Editing a minibinder against a tail assembly chaperone

Target, a tail assembly chaperone or one domain of it: MLVSMPAQTVVTKRKPAAAKAPTDRQPKATTAKAAPAASPIIDIEDESQPIPVRLVGVEYTAHRPKAMLALRLGERINQVDMSDTEEVVKQFGAFLRLTFGTETSESIMARLEDADDRLDVHHLLAFVERMTEVVGGRPST

Starting binder, 66 residues: KKKILYIFKSISKKMKKELKEIEKENPNNEAKIKEALLKILLTMIRMFLVLVVEDEAEKYAKKFKQ

Modelled complex:
């Protein structure tokens, strides 16, 4: 029987009495965040925006590749023997990881390998063409 | 940047023309055609990556103007 309620009741309750009703008035003085002498840090912010992409019915988030990684991948691709299909596929996978991140890139590769999925290589070519327009011809308006 | 986009389109058009020739020479070889398409894709990816780097360099140049 549950009447052994004491053990359950004692479980530990985090004390509900620790809940303070209204204590977040304005507890801070004007110096709470204004510690300017304490913030001589180099603050580098990122202003890039994610790029929503739909590939044959499924939505993903692409990211503009990091410039250093784009440079390194571009150099690797420049040295690829295009008759080496395994290496071509490997570098295409690296591009997907660079643009979509690891998890999404694996999902996209799985779609390309699935005979029942309509996503195919020419759709990825179209995607690259559109990304080129986005990066290279972005309206200034 | 506009020049890179023009070069991108020019190369894409050339490679798609070459793909059509491969399709003519290998009409029943779907694997060969897909391999050719993958090569086109990887080439276009390289051009896109070049554009990303050039666009980033252009942003740096703006930051150093007075």
């Amino acid at each position: 029987m549950l009447v052994s309620m004491p053990a359950q009741t004692v479980v530990t309750k985090r004390k509900p009495a620790a809940a303070k009703a209204p204590t977040d008035r304005q507890p801070k003085a004007t110096t709470a965040k204004a510690a300017p002498a304490a913030s001589p840090i180099i603050d580098i912010e990122d202003e890039s925006q994610p790029i929503p992409v739909r590939l044959v019915g499924v939505e993903y988030t692409a990211h503009r590749p990091k410039a250093m990684l784009a440079l390194r991948l571009g150099e690797r691709i420049n040295q690829v023997d295009m008759s080496d299909t395994e290496e071509v596929v490997k570098q295409f996978g690296a591009f997907l990881r660079l643009t979509f991140g690891t998890e999404t890139s694996e999902s996209i590769m799985a779609r390309l390998e699935d005979a029942d999925d309509r996503l195919d290589v020419h759709h990825l070519l179209a995607f690259v063409e559109r990304m080129t327009e986005v990066v290279g011809g972005r309206p200034s308006t | 940047k506009k020049k890179i986009l023009y070069i991108f389109k020019s190369i894409s058009k050339k490679m798609k023309k070459e793909l059509k020739e491969i399709e003519k020479e290998n009409p029943n070889n779907e694997a060969k055609i897909k391999e050719a398409l993958l090569k086109i894709l990887l080439t276009m990816i390289r051009m896109f990556l070049v554009l990303v780097v050039e666009d980033e360099a252009e942003k740096y140049a703006k930051k150093f103007k007075q």

The site is a largely helical surface whose hydrophobic middle includes target I77, F92, F95, L125 and V128, with charged residues such as R64, D120 and E129 around it. The binder lays its second helix along this surface, while its first helix meets the region around target E129 and T132. All structures and binding outcomes here are computed predictions, and none comes from an experiment. Each trial edits the baseline, the best design so far.

1. What does K34->W, in the binder's second helix, do? Result: It is predicted to weaken binding. A salt bridge to target D120 gives way to contact with target V121. A flexible, charged side chain may suit this spot better than a bulky ring.

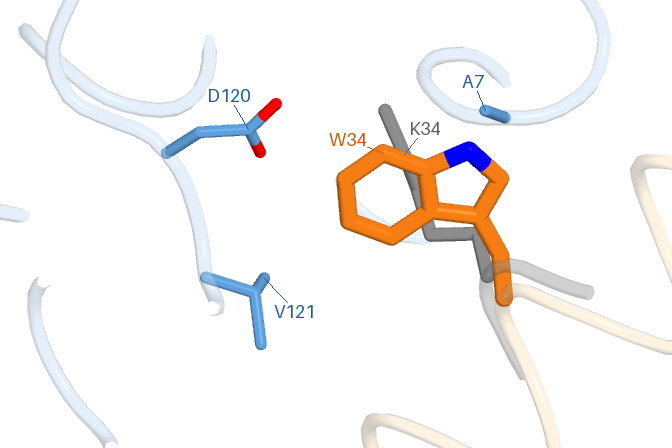
K34->W near target D120 and V121, with the old side chain in gray, the new one in orange and target residues in blue. Here and below, any dashes link polar atoms that lie close in one sampled model; only those that persist from model to model count as bonds in the text.

2. How does L42->S, farther along that helix, fare? Result: Weaker binding is predicted. Leucine rests against target I77, M82, V88 and Q91, whereas serine keeps only M82, and binder L41 loses target V121. Serine is probably too small and polar for this mostly oily pocket.

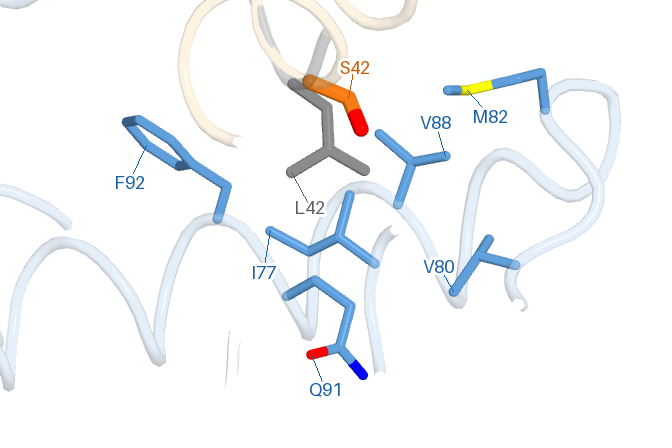
L42->S among target I77, M82, V88 and Q91.

3. What follows from pairing L41->W with V52->N in the second helix? Result: The pair is predicted to weaken binding greatly. In the baseline, L41 nestles among target F92, V121, L124 and L125, while V52 touches target P65, A70 and V135 and makes a backbone hydrogen bond to R64. The edited binder cannot be placed reliably, so crowding at 41 and polarity at 52 are only possible causes.

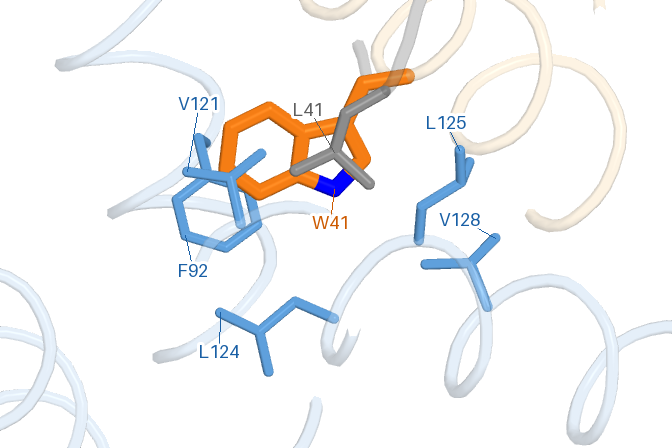
L41->W among target F92, V121, L124 and L125.

4. What about L51->K with E56->L, late in the second helix? Result: Predicted binding weakens sharply. Lysine keeps target T132 but gives up V135 and G136. Leucine at 56 loses the salt bridge to target R64 and only grazes R64 and A67. Binder L5, L41 and V53 also shed contacts, and neither edit can be blamed alone.

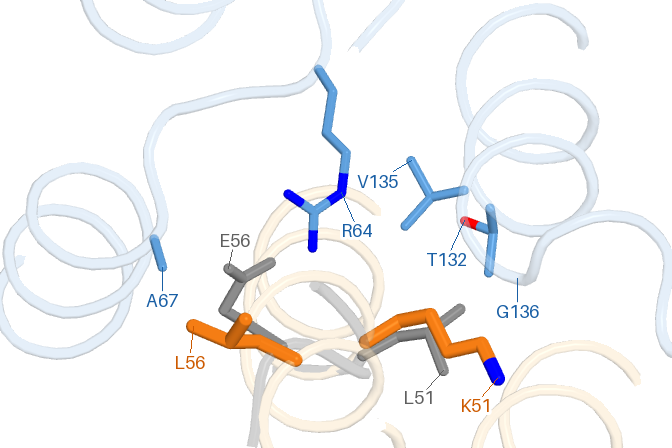
L51->K and E56->L with target R64, A67, T132, V135 and G136.

5. How do F48->P and L51->E act together? Result: They are predicted to weaken binding severely. Baseline F48 lies among target P65, F95, M131, T132 and V135, with binder L51 alongside, but the variant yields no dependable binding arrangement. Proline may disrupt the second helix, and glutamate may put charge against a nonpolar patch, though their effects are not separated.

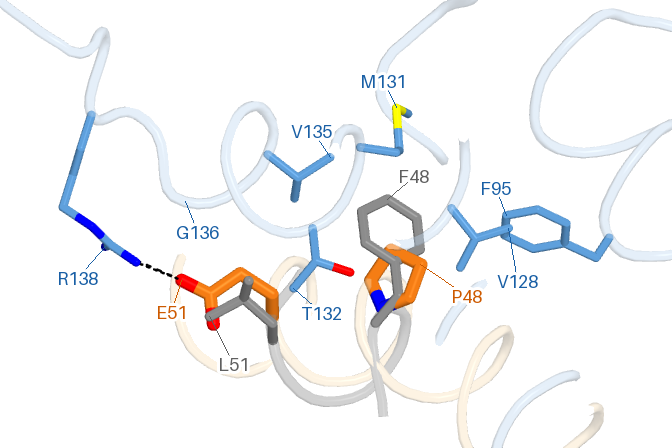
F48->P and L51->E near target F95, M131, T132 and V135.

6. What happens with K9->R in the first helix and E35->K in the second? Result: The pair is predicted to strengthen binding, and both edits enter the baseline. K9 has no lasting partner, whereas R9 forms a salt bridge with target E133. Position 35 only brushes target T85 before and after. The new bridge is a plausible cause, but the charge reversal at 35 may also contribute.

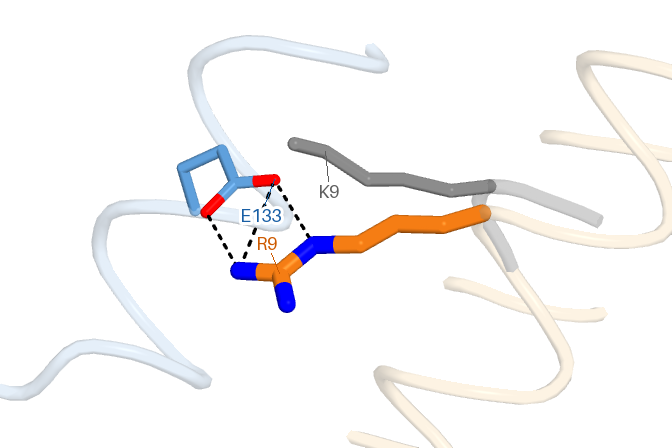
K9->R beside target E133.

7. Does K34->R change anything? Result: Predicted binding stays about level, and the baseline keeps lysine. Arginine loses the salt bridge to target D120 and finds no stable replacement, while binder L51 picks up target G136. That bridge therefore seems dispensable, at least when the positive charge remains.

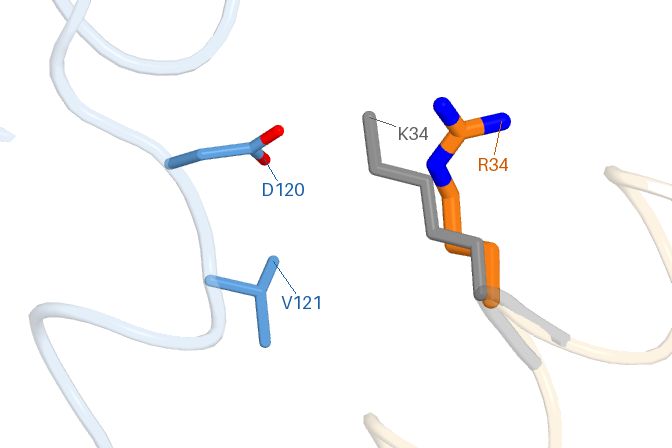
K34->R near target D120 and V121.

8. What is the effect of L49->W in the second helix? Result: It is predicted to weaken binding greatly. Leucine touches target P65, A70 and L73, and tryptophan keeps these while adding G74, F95 and L98. The contacts alone do not explain the loss, though the large ring may keep the helix from seating well.

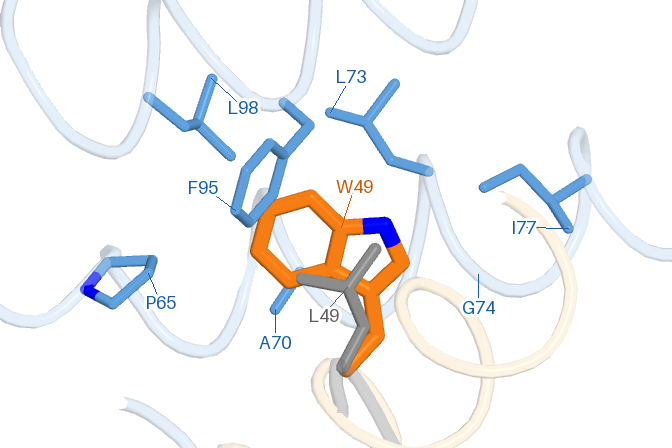
L49->W among target P65, A70, L73, G74, F95 and L98.

9. How does the binder respond to L51->F? Result: Binding is predicted to weaken. Phenylalanine retains target T132 and V135 and adds G136, but neighboring binder V52 loses target V135. The ring may gain its room at its neighbor's expense.

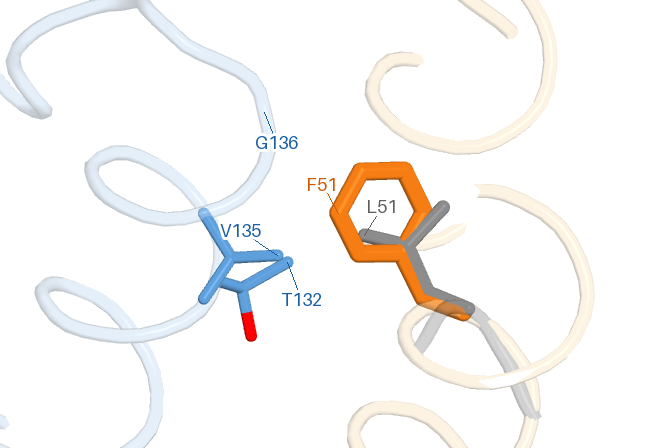
L51->F beside target T132, V135 and G136.

10. What comes of F8->L in the first helix? Result: The prediction is weaker binding. Phenylalanine lies against target E129 and T132, whereas leucine scarcely reaches T132. Although binder L51 gains target G136, the ring's reach and broad face appear to matter more.

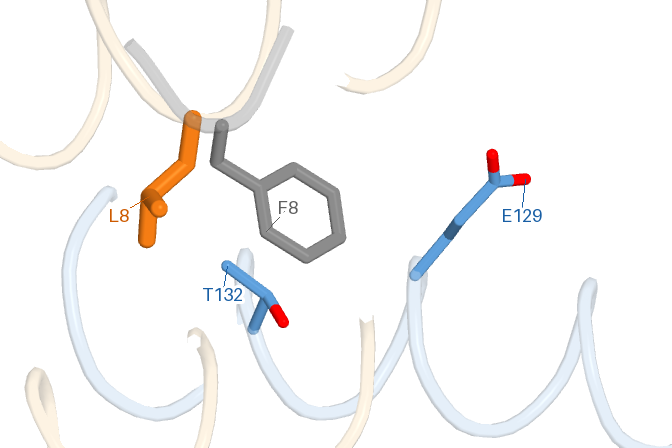
F8->L near target E129 and T132.

11. What does R46->A, midway along the second helix, do? Result: It is predicted to leave binding about the same, and is not carried forward. Alanine still touches target I77 but loses arginine's contact and hydrogen bond with N78. That interaction probably adds little, as is common for polar groups that water can also satisfy.

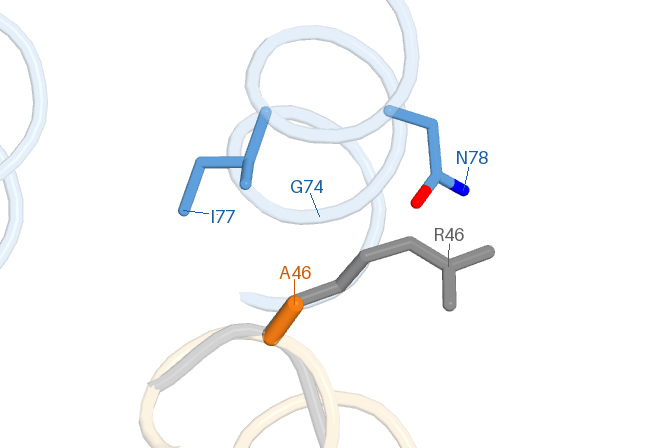
R46->A beside target G74, I77 and N78.

12. How does L51->W compare with the baseline? Result: Much weaker binding is predicted. Tryptophan keeps target T132 and V135, adds G136 and hydrogen-bonds to the T132 backbone. However, binder V52 loses target V135, and binder D55 no longer rests against target R64. As with phenylalanine, bulk here seems to unsettle nearby packing.

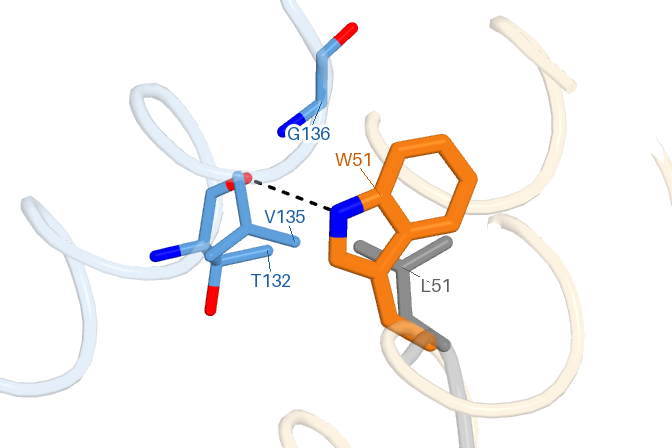
L51->W beside target T132, V135 and G136.

13. What if L41->A accompanies L51->F? Result: Together they are predicted to weaken binding. Alanine loses target L124 and only skims F92, V121 and L125. F51 again adds target G136 as binder V52 loses target V135. An underfilled pocket at 41 may hurt, but L51->F is unfavorable by itself, so alanine's share is unknown.

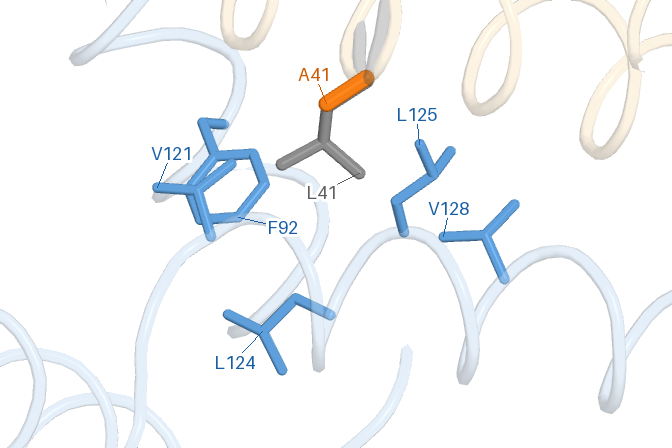
L41->A among target F92, V121, L124 and L125.

14. Does I40->Q, in the second helix, make a difference? Result: It is predicted to weaken binding. Both side chains touch target L125, so no lost contact accounts for the change. A polar amide is presumably a poorer partner for that leucine than isoleucine's hydrocarbon.

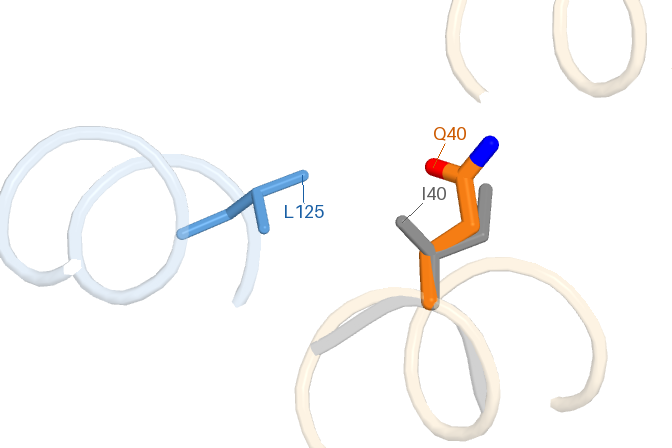
I40->Q next to target L125.

15. What follows from E56->Y? Result: Little change in binding is predicted, so glutamate stays. Tyrosine replaces the salt bridge to target R64 with packing and a hydrogen bond, keeps A67 and bonds to the P65 backbone. Binder V52 loses its backbone hydrogen bond to target R64, and the gains and losses may cancel.

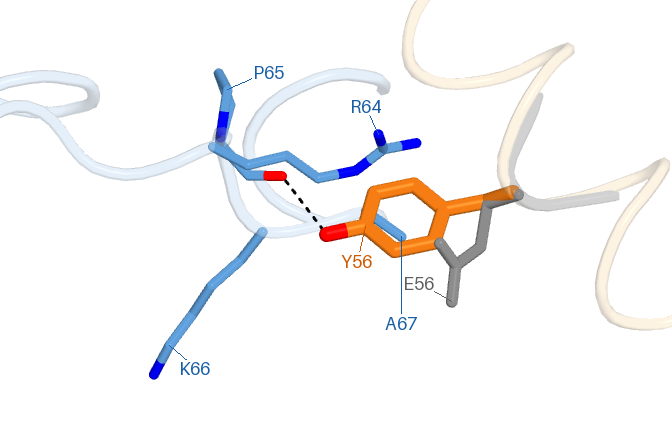
E56->Y near target R64, P65 and A67.

16. How does L51->V fare? Result: This edit is predicted to strengthen binding and joins the baseline. Valine keeps target T132 and releases V135, while binder K2 gains a hydrogen bond to the backbone of target G136. A compact side chain may let the binder settle closer, which would fit the poor showing of both rings here.

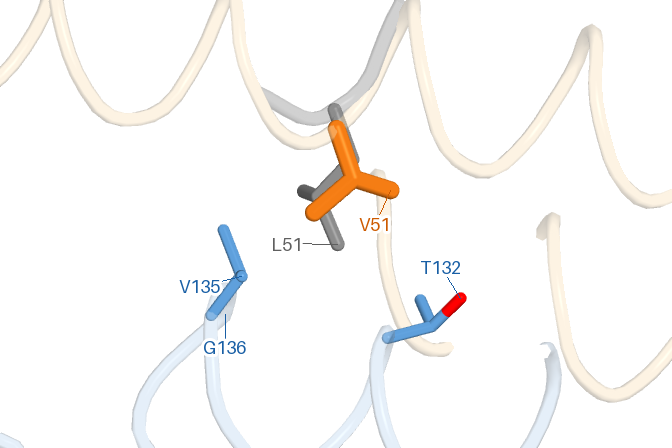
L51->V beside target T132, V135 and G136.

17. What do F48->Y and Y60->F do together in the second helix? Result: Predicted binding is essentially unchanged, and neither is kept. Y48 preserves phenylalanine's contacts and adds target V128, while position 60 has no persistent target contact either way. The hydrogen bonds from binder K2 and V52 to target G136 and R64 disappear. The pocket around 48 appears to accept either ring.

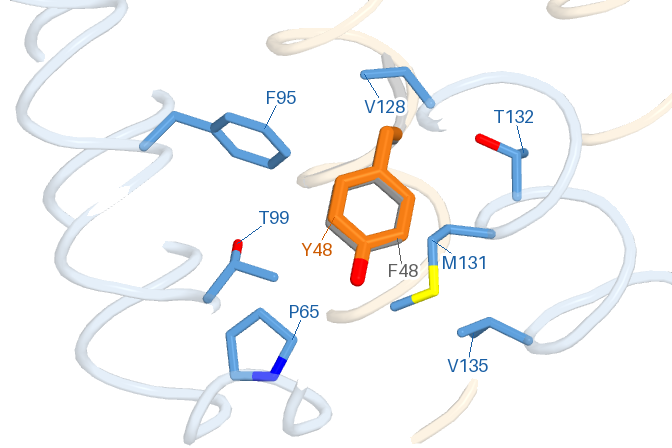
F48->Y among target P65, F95, V128, M131, T132 and V135.

18. What is the effect of R9->L? Result: Binding is predicted to weaken. Leucine cannot form the salt bridge to target E133 and hardly meets it, and binder L5 loses target G136. This supports a useful role for arginine's charge pairing.

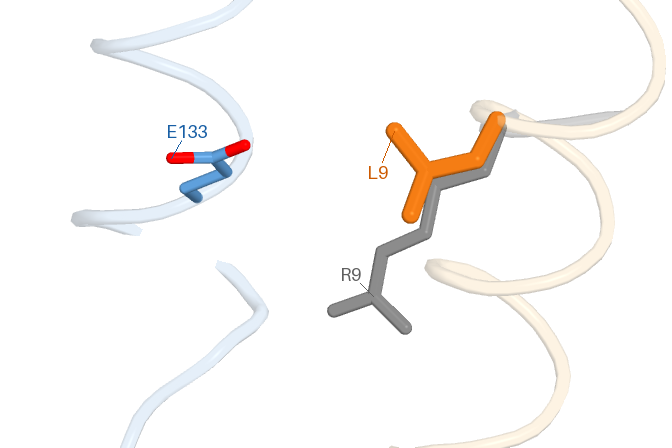
R9->L beside target E133.

19. What happens with L42->Y? Result: It is predicted to weaken binding. Tyrosine keeps target I77, M82 and V88, loses Q91, and hydrogen-bonds to the backbones of V88 and F92. Binder K2 also loses its bond to target G136. Taken with serine, this suggests that the pocket prefers a medium, nonpolar side chain.

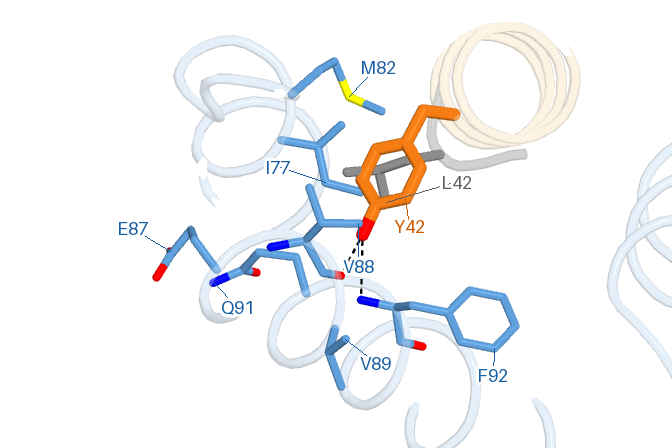
L42->Y among target I77, M82, V88, Q91 and F92.

The best design overall comes from trial 16 and carries K9->R, E35->K and L51->V. It is predicted to bind more strongly than the start, and its interface is modelled with confidence.

Final binder: KKKILYIFRSISKKMKKELKEIEKENPNNEAKIKKALLKILLTMIRMFLVVVVEDEAEKYAKKFKQ

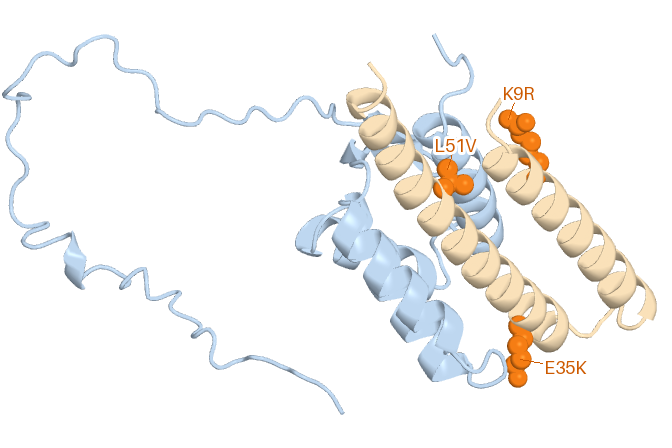
The final complex, with the target in pale blue, the binder in pale orange and the side chains changed by K9->R, E35->K and L51->V as orange spheres.

The predictions favor a binder whose second helix carries the interface on a hydrophobic face: I40, L41, L42, I45, F48, L49 and V52. They point to a nonpolar side chain at 40, leucine-sized ones at 42 and 49, an aromatic ring at 48 and a compact valine at 51. The case for L41, F48 and V52 rests on contacts and paired edits, and that for I45 on contacts alone. On the first helix, they favor a ring at 8 against target E129 and T132, and arginine at 9 facing target E133.

The polar contacts at binder 34, 46 and 56 look more adaptable, tolerating arginine, alanine and tyrosine respectively. The predictions argue against tryptophan at 34 or 49, large rings at 51, polar groups at 40 or 42, leucine at 8 or 9, and probably proline within the second helix. On this surface, a side chain's fit is a better guide to predicted binding than the extra contacts it makes.